Mutating a minibinder against a Polaromonas HPt domain-containing protein

The target is an HPt domain-containing protein from Polaromonas.

Target sequence: MSTQQQLFQQFLDEQRREYGRSLPGKLGQIEAQWRLAAAVPSAAEPLAQLERLAHTLAGTAGTLGYMATGHAAKALELLLQEAAQAGAGGPGLHAEIERAICCLQDSLPDAAVVPPGAPTQTPDNSPDNPKAAT

Starting binder sequence: GTYVARVYDSDNDDLDVELVVERIDDDSFVISSSPDVDLENVDIRQKKIENGVLFALATFDIRSDDSRYFGVAAFYYDDN

Predicted complex (target, then binder):
């Protein structure tokens, strides 16, 4: 293993750790956006923004090895998609969304733990060369 | 330069996505896809190491028709 490949792997591990430390802040953004959506039920934009936040969180967390968080965020995303299709959604759907946000909070990793060896290996690109797909 | 990356979301089929990666300045990249694939919400995390090489981890949404996928690419350039 070359020194550059070793440093690259260390960089990837650092990004996974930094992402994990950022999760409480991302949850705070989700909670704030939900508060906006719930305060103005006729406004579709806060709900759409919340759906985008949940989507990105589900994909990024799952890809970087935070599977429980990814799953909880996906569950929230699906509820938000249902709420968008039904308009403002009913009182039951609001309660489900609030519960999903609580589940998401409970899914956050311990601050001191980084998931070992993320299962997705992104290909290392050679310097100056595009990755060959043929 | 131009990269071809495999992009995989959870239970979705693999996608081969051609990424065009351009270095704008010492500390940043711009990533775009071929015309057949839209990238959204691109976020690039970077670190420059001692010899000038820039490491990057990019995350992005991929929109194709009425479906959305999530992609991750990790790469580095030797900016010589």
């Amino acid at each position: 293993m070359s020194t550059q490949q070793q440093l690259f792997q260390q960089f990837l591990d650092e990004q996974r750790r930094e992402y994990g430390r950022s999760l409480p802040g991302k949850l705070g953004q989700i909670e704030a956006q939900w508060r906006l959506a719930a305060a103005v039920p006729s406004a579709a934009e806060p709900l759409a923004q919340l759906e985008r936040l949940a989507h990105t969180l589900a994909g990024t967390a799952g890809t970087l090895g935070y599977m429980a968080t990814g799953h909880a965020a996906k569950a929230l995303e699906l509820l938000l998609q249902e709420a968008a299709q039904a308009g403002a959604g009913g009182p039951g759907l609001h309660a489900e969304i609030e519960r999903a946000i609580c589940c998401l909070q409970d899914s956050l990793p311990d601050a001191a733990v980084v998931p070992p060896g993320a299962p997705t290996q992104t290909p290392d690109n050679s310097p100056d060369n595009p990755k060959a797909a043929t | 330069g131009t990269y071809v990356a495999r992009v995989y979301d959870s239970d979705n089929d693999d996608l081969d996505v051609e990424l065009v990666v351009e270095r704008i300045d010492d500390d940043s990249f711009v990533i775009s896809s071929s015309p057949d694939v839209d990238l959204e919400n691109v976020d690039i995390r970077q670190k420059k190491i001692e010899n000038g090489v820039l490491f990057a981890l990019a995350t992005f949404d991929i929109r194709s028709d009425d479906s959305r996928y999530f992609g991750v690419a990790a790469f580095y350039y030797d900016d010589n």

Every structure and every verdict on binding here comes from prediction, not measurement.

The first mutant is Phe75→Met, in binder strand 7, where the phenylalanine only grazes target Phe8. When it is applied, predicted binding stays about the same. Methionine also grazes Phe8, while the binder shifts and its Asp61 loses a hydrogen bond to target His55. The starting sequence remains the working design.

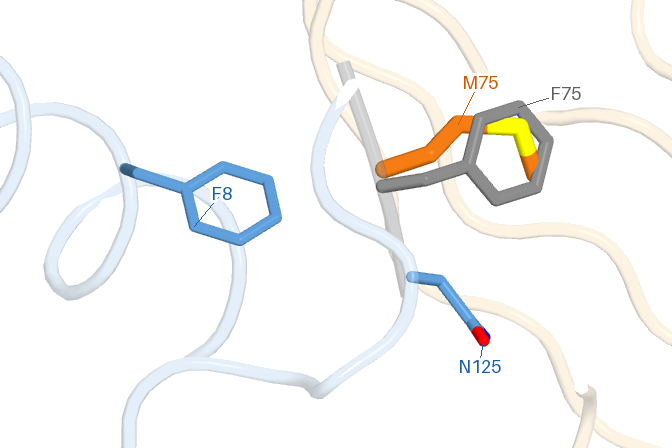
Phe75→Met near target Phe8 and Asn125, with the old side chain gray, the new one orange and target residues blue. Here and below, any dashes link polar atoms that lie close in one sampled model; the discussion ignores those that don't recur across predictions.

Phe55→Val comes together with Ala73→Val. Phe55, in strand 6, lies against the target's helical Gln4, Leu7, Phe8 and Phe11; Ala73, in strand 7, has no consistent contact. With both in place, predicted binding is weaker than for the working design, and the pair is dropped. No reliable pose emerges. Valine may be too small to cover the ring's patch, though this mutant cannot separate the two changes.

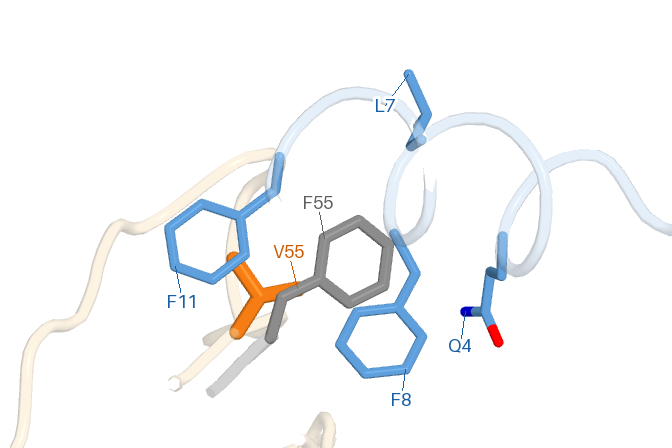
Phe55→Val with target Gln4, Leu7, Phe8 and Phe11.

Phe75→Tyr adds a hydroxyl to the ring that brushes target Phe8. Relative to the working design, the modelled interaction is neither stronger nor weaker, so Phe75 stays. In a shifted pose, tyrosine only skims target Phe8 and Pro130, suggesting a peripheral position.

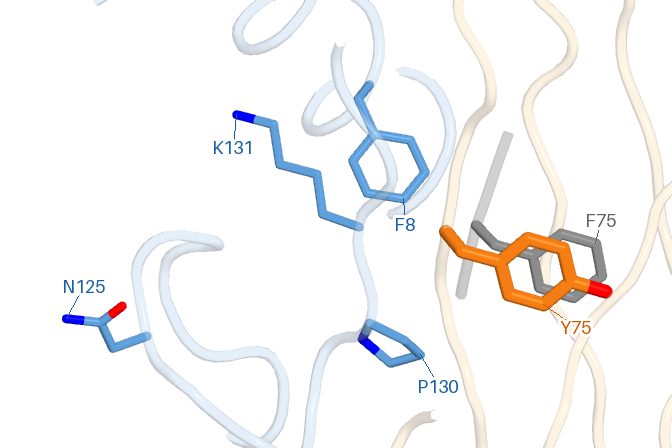
Phe75→Tyr with target Phe8, Asn125, Pro130 and Lys131.

Asp78→Arg reverses the charge of a loop residue with no lasting target contact. This mutant probably binds about as strongly and is not kept. Arginine reaches target Pro127, but this contact between loops apparently adds little.

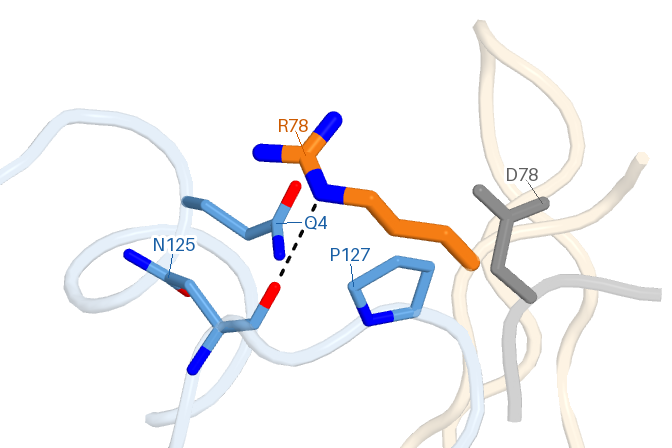
Asp78→Arg with target Gln4, Asn125 and Pro127.

Lys47→Pro is paired with Ala56→Ser. Lys47, in strand 5, rests on target Phe11 and forms a salt bridge with target Glu14; Ala56, in strand 6, lightly touches target Phe8 and Phe11. The pair is predicted to be unfavorable for binding and is discarded. The pose is uncertain. Proline lacks a backbone NH and could disrupt the strand, although serine may also contribute.

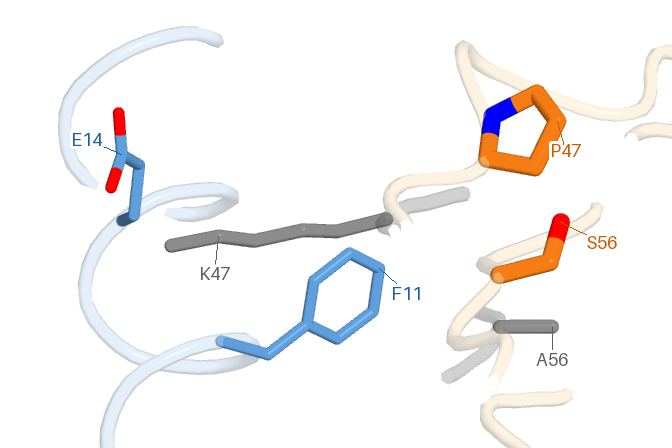
Lys47→Pro and Ala56→Ser with target Phe11 and Glu14.

Lys47→Met removes the charge that pairs with target Glu14 from the side chain resting on target Phe11. When it is applied, binding is expected to hold level, and Lys47 stays. Methionine makes no stable contact, but the binder moves so that its Gln46 and Lys48 meet target Phe11. These neighbors may compensate, and the salt bridge looks dispensable.

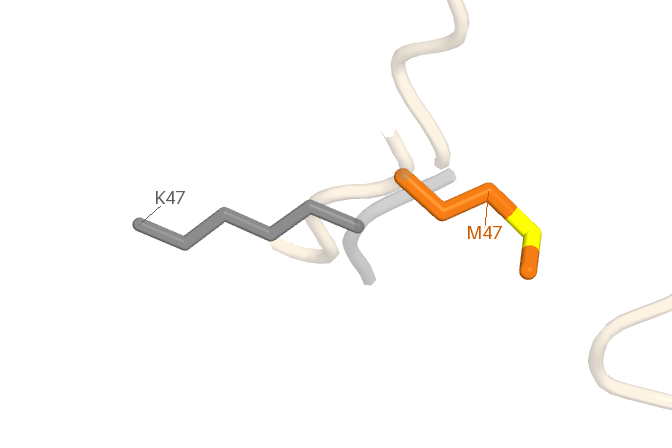
Lys47→Met, with the old binder laid onto the new pose.

Gln46→Val in strand 5 accompanies Phe75→Tyr; the original residues graze target Phe11 and Phe8, respectively. With both in place, computed binding is weaker, and neither is kept. The binder cannot be placed reliably. Since Phe75→Tyr alone is neutral, suspicion falls on Val46 or the combination.

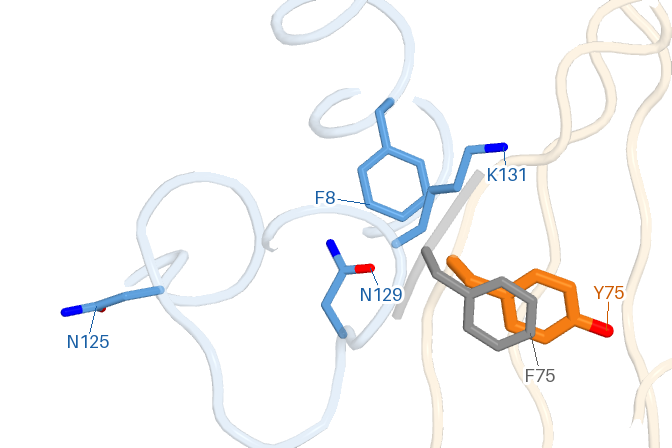
Phe75→Tyr with target Phe8, Asn125, Asn129 and Lys131.

Phe55→Asp replaces the ring covering target Gln4, Leu7, Phe8 and Phe11 with a short acid. Relative to the working design, the predicted interaction is weaker, so Phe55 stays. There is no trustworthy pose, but a carboxylate is likely a poor partner for this largely nonpolar patch.

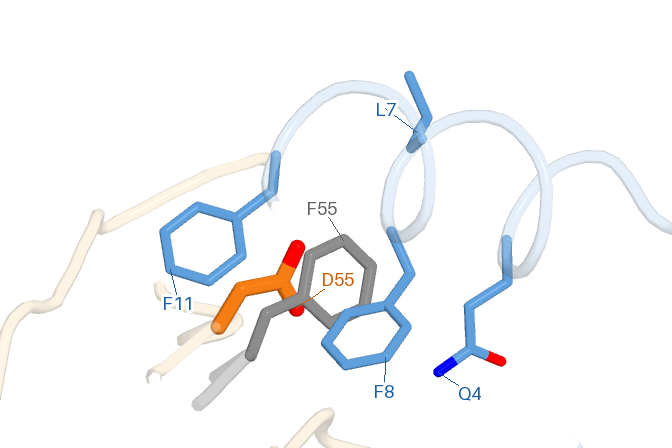
Phe55→Asp with target Gln4, Leu7, Phe8 and Phe11.

Arg6→Pro changes a strand 1 residue that skims target Lys131 and Ala133. The mutant is predicted to bind more strongly and becomes the working design. Proline has no regular contact itself, but the pose shifts: binder Asn51 gains a hydrogen bond to target Gln4, and binder Arg45 no longer sits near the like charge of target Lys26. The benefit may be indirect, though that repulsion also disappears in neutral mutants and cannot alone explain it.

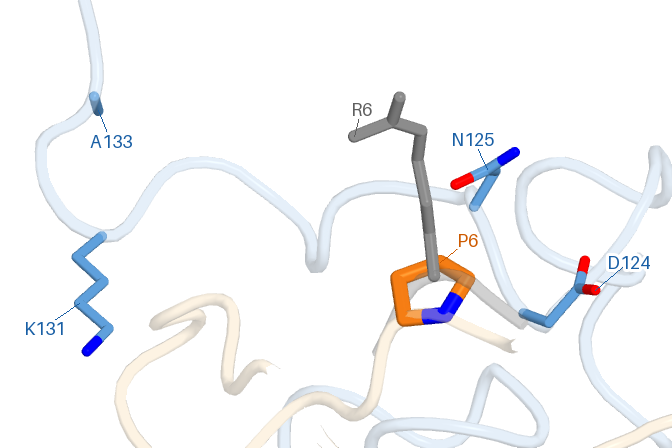
Arg6→Pro with target Asp124, Asn125, Lys131 and Ala133.

Asp16→Asn neutralizes a loop residue with no consistent target partner. It is computed to be neutral for binding and is not adopted. The pose moves, but asparagine finds no partner either.

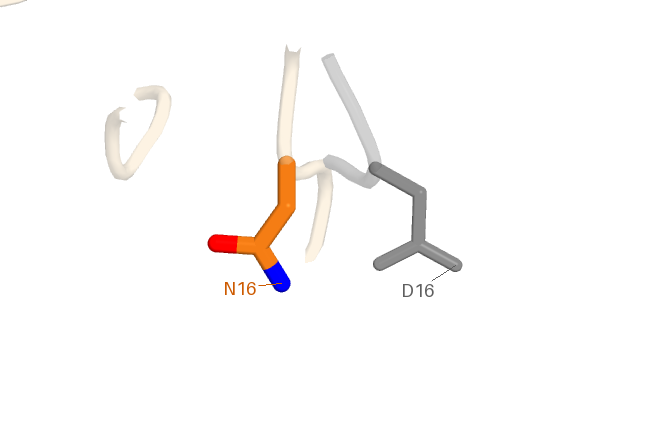
Asp16→Asn, with the old binder laid onto the new pose.

Asp11→Leu comes with Val53→His. Binder Asp11 is in a loop without stable contact, while Val53, in strand 6, leans on target Gln4. When both are applied, binding is expected to weaken, and they are dropped. No dependable pose results. The larger, more polar histidine may fit badly beside Gln4, but either mutation could be responsible.

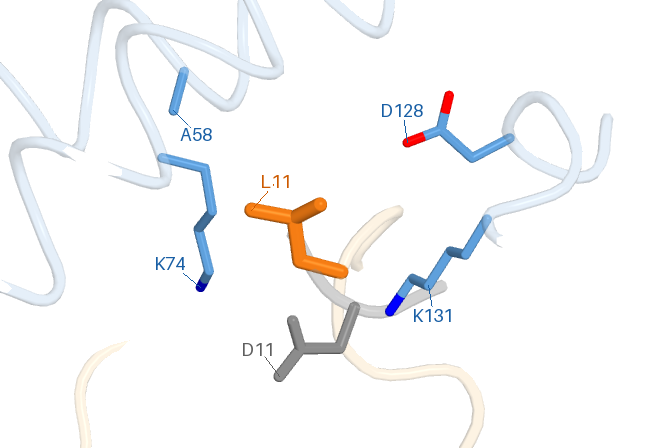
Asp11→Leu laid onto the earlier design's pose, with target Ala58, Lys74, Asp128 and Lys131.

Asn12→Ala trims a loop residue that does not steadily engage the target. With it in place, predicted binding is about the same, so Asn12 stays. Despite a shift in pose, alanine is equally unengaged.

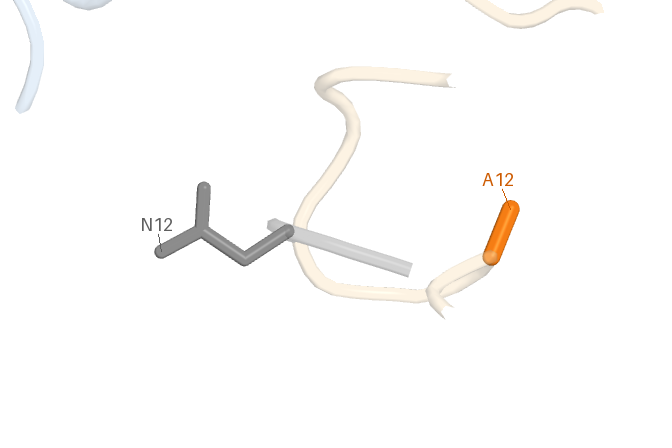
Asn12→Ala, with the old binder laid onto the new pose.

Phe55→Val is now combined with Arg68→Asn. Phe55 covers the patch around target Phe8; Arg68, in strand 7, forms a salt bridge with target Glu51 while lying near the positive target Arg52. Relative to the working design, the modelled interaction is weaker, and the pair is rejected. The pose is unresolved; lost packing, a lost salt bridge or both could be the cause.

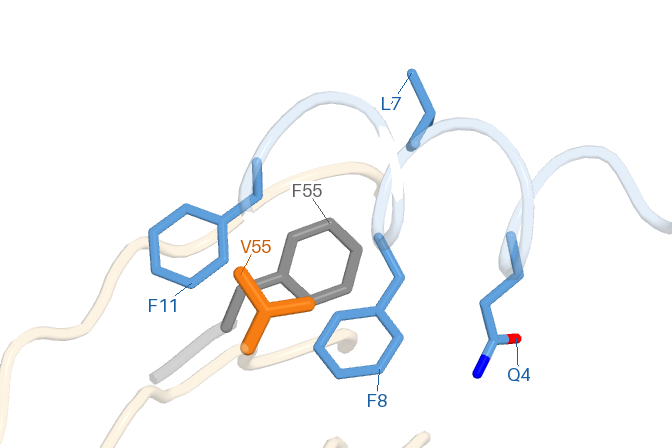
Phe55→Val with target Gln4, Leu7, Phe8 and Phe11.

Phe55→Lys puts a flexible, positive side chain where the ring meets target Gln4, Leu7, Phe8 and Phe11. This mutant is predicted to bind far less strongly and is discarded. It has no credible pose. As with aspartate, burying a charge against nonpolar residues is probably costly.

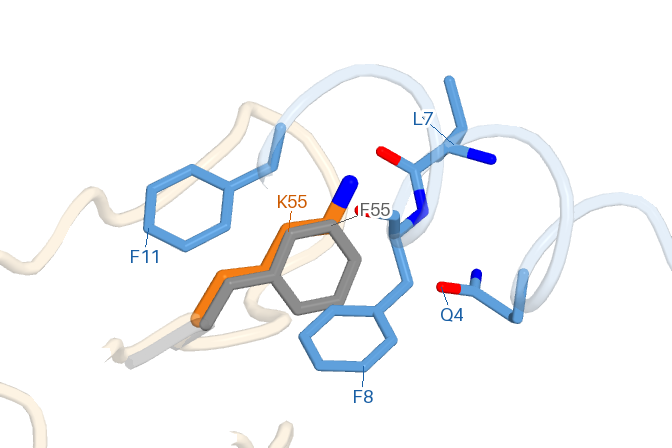
Phe55→Lys with target Gln4, Leu7, Phe8 and Phe11.

Asp61→Ser shortens the strand 6 residue that hydrogen-bonds to target His55. The mutation is predicted to be neutral and is not kept. Serine only brushes His55, and binder Pro6 picks up target Gln121. The hydrogen bond seems inessential.

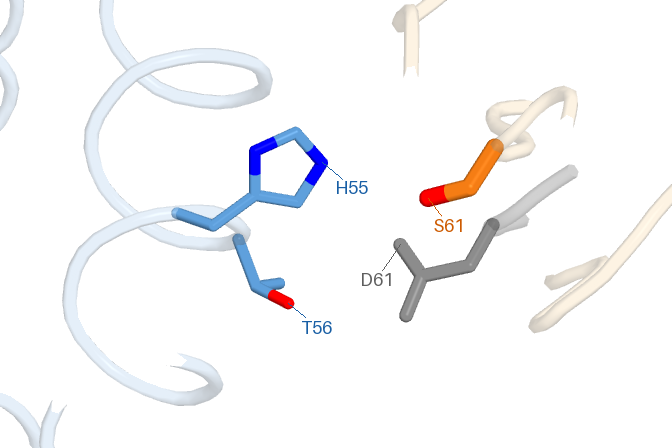
Asp61→Ser with target His55 and Thr56.

Phe55→Val is tried alone, taking the ring from target Gln4, Leu7, Phe8 and Phe11. When it is applied, binding is expected to weaken, so Phe55 stays. Again no pose is reliable. This mutation could account for both earlier pairs containing it, and suggests that the patch needs a broad side chain as well as a nonpolar one.

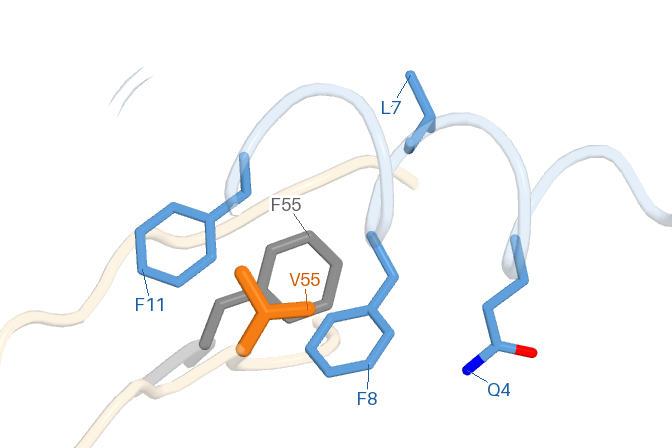
Phe55→Val with target Gln4, Leu7, Phe8 and Phe11.

Tyr3→Gln in strand 1 is paired with Asp11→Phe in a loop; neither original residue holds a target contact in the working design. With both in place, predicted binding is stronger, and both are carried forward. Gln3 merely grazes target Lys131, whereas the new binder Phe11 settles against target Ala58, Gly70, His71 and Lys74. The pose shifts, bringing binder Ser10 onto target Gly62 and taking binder Leu57 off target Leu12. The target's small alanine and glycine plausibly leave room for a ring, but neither mutation is tested alone, so the gain belongs to the pair.

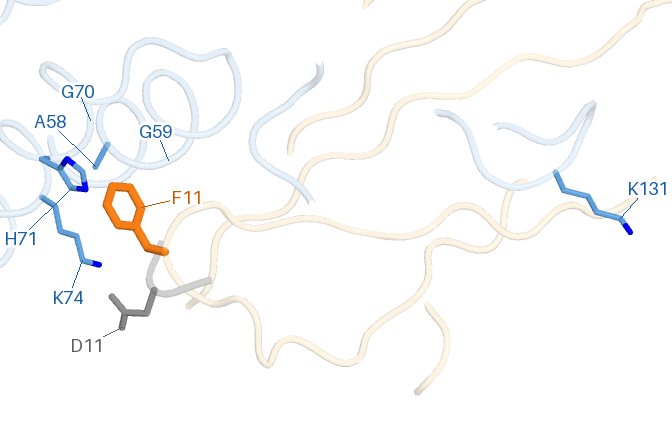
Asp11→Phe with target Ala58, Gly59, Gly70, His71, Lys74 and Lys131.

Phe70→Val shrinks a strand 7 residue lying on target Gly59 and Thr60. Relative to the working design, the predicted interaction is far stronger, and the mutation is kept. Valine sits against target His55, Thr56 and Gly59, and binder Ser10 gains packing and hydrogen bonds with target Thr63. Binder Lys47 loses its salt bridge, and binder Asp61 its bond to target His55. A compact side chain that suits a strand may let the sheet seat better on this helix.

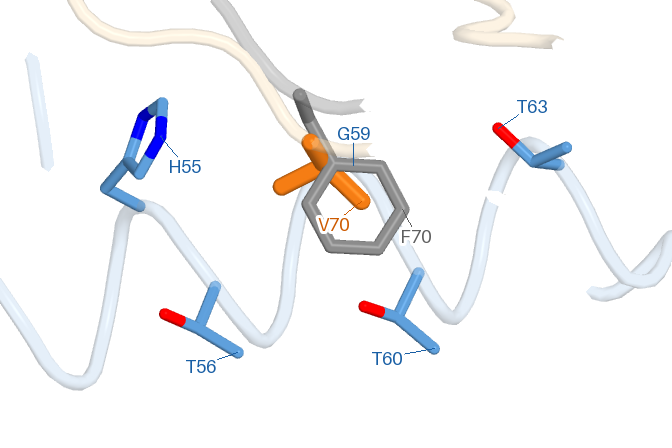
Phe70→Val with target His55, Thr56, Gly59, Thr60 and Thr63.

Tyr69→His alters the adjacent strand 7 residue, whose backbone hydrogen-bonds to target His55. The mutant is predicted to bind less strongly and is dropped. Histidine hardly reaches His55, and in the shifted pose binder Arg68 loses its salt bridge to target Glu51 and approaches target Arg52. Tyrosine may help hold this stretch in position.

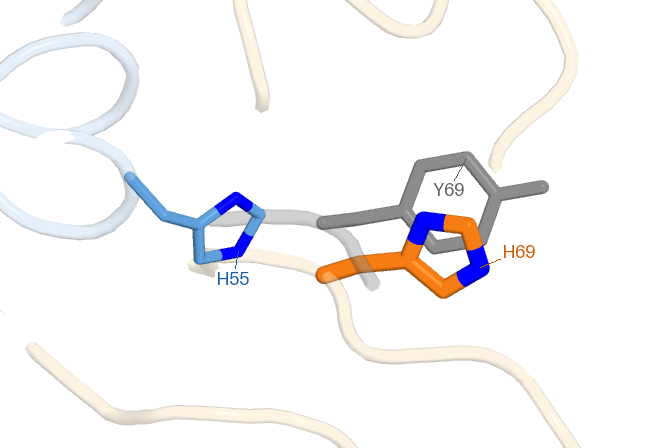
Tyr69→His with target His55.

The best design overall carries Tyr3→Gln, Arg6→Pro, Asp11→Phe and Phe70→Val. It is predicted to bind far more strongly than the start, with a confidently modelled interface.

Final binder sequence: GTQVAPVYDSFNDDLDVELVVERIDDDSFVISSSPDVDLENVDIRQKKIENGVLFALATFDIRSDDSRYVGVAAFYYDDN

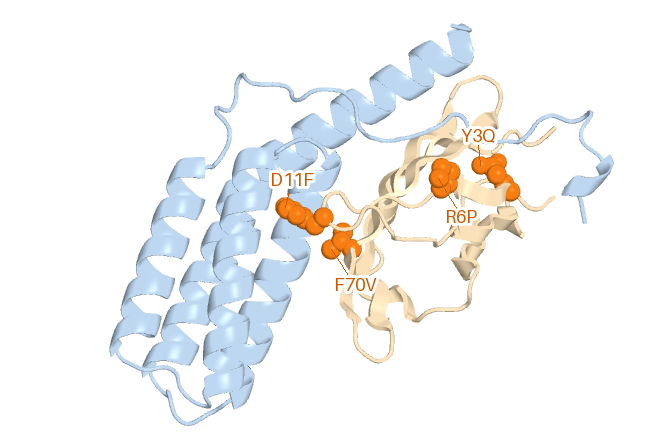
The final complex, with the target pale blue, the binder pale orange and side chains that differ from the start as orange spheres.

The predictions favor a binder whose strands cover two helical surfaces. On one, a broad aromatic ring at binder position 55 spans target Gln4, Leu7, Phe8 and Phe11, supported by binder Val53, Leu57, Ala74 and Tyr76. On the other, around target Gly59, a compact valine is preferred to phenylalanine at binder position 70. Nearby, binder Ser10 hydrogen-bonds to target Thr63, and binder Phe11, favored together with Gln3, lies against target Ala58, Gly70 and His71. The predictions also favor Pro6 and Tyr69 in the binder, with its Arg68 paired to target Glu51.

They disfavor a charge or valine at binder position 55 and histidine at 69, as well as the tested pairs that put proline at 47, valine at 46 or histidine at 53. The single mutations tried at binder positions 12, 16, 47, 61, 75 and 78 make little predicted difference.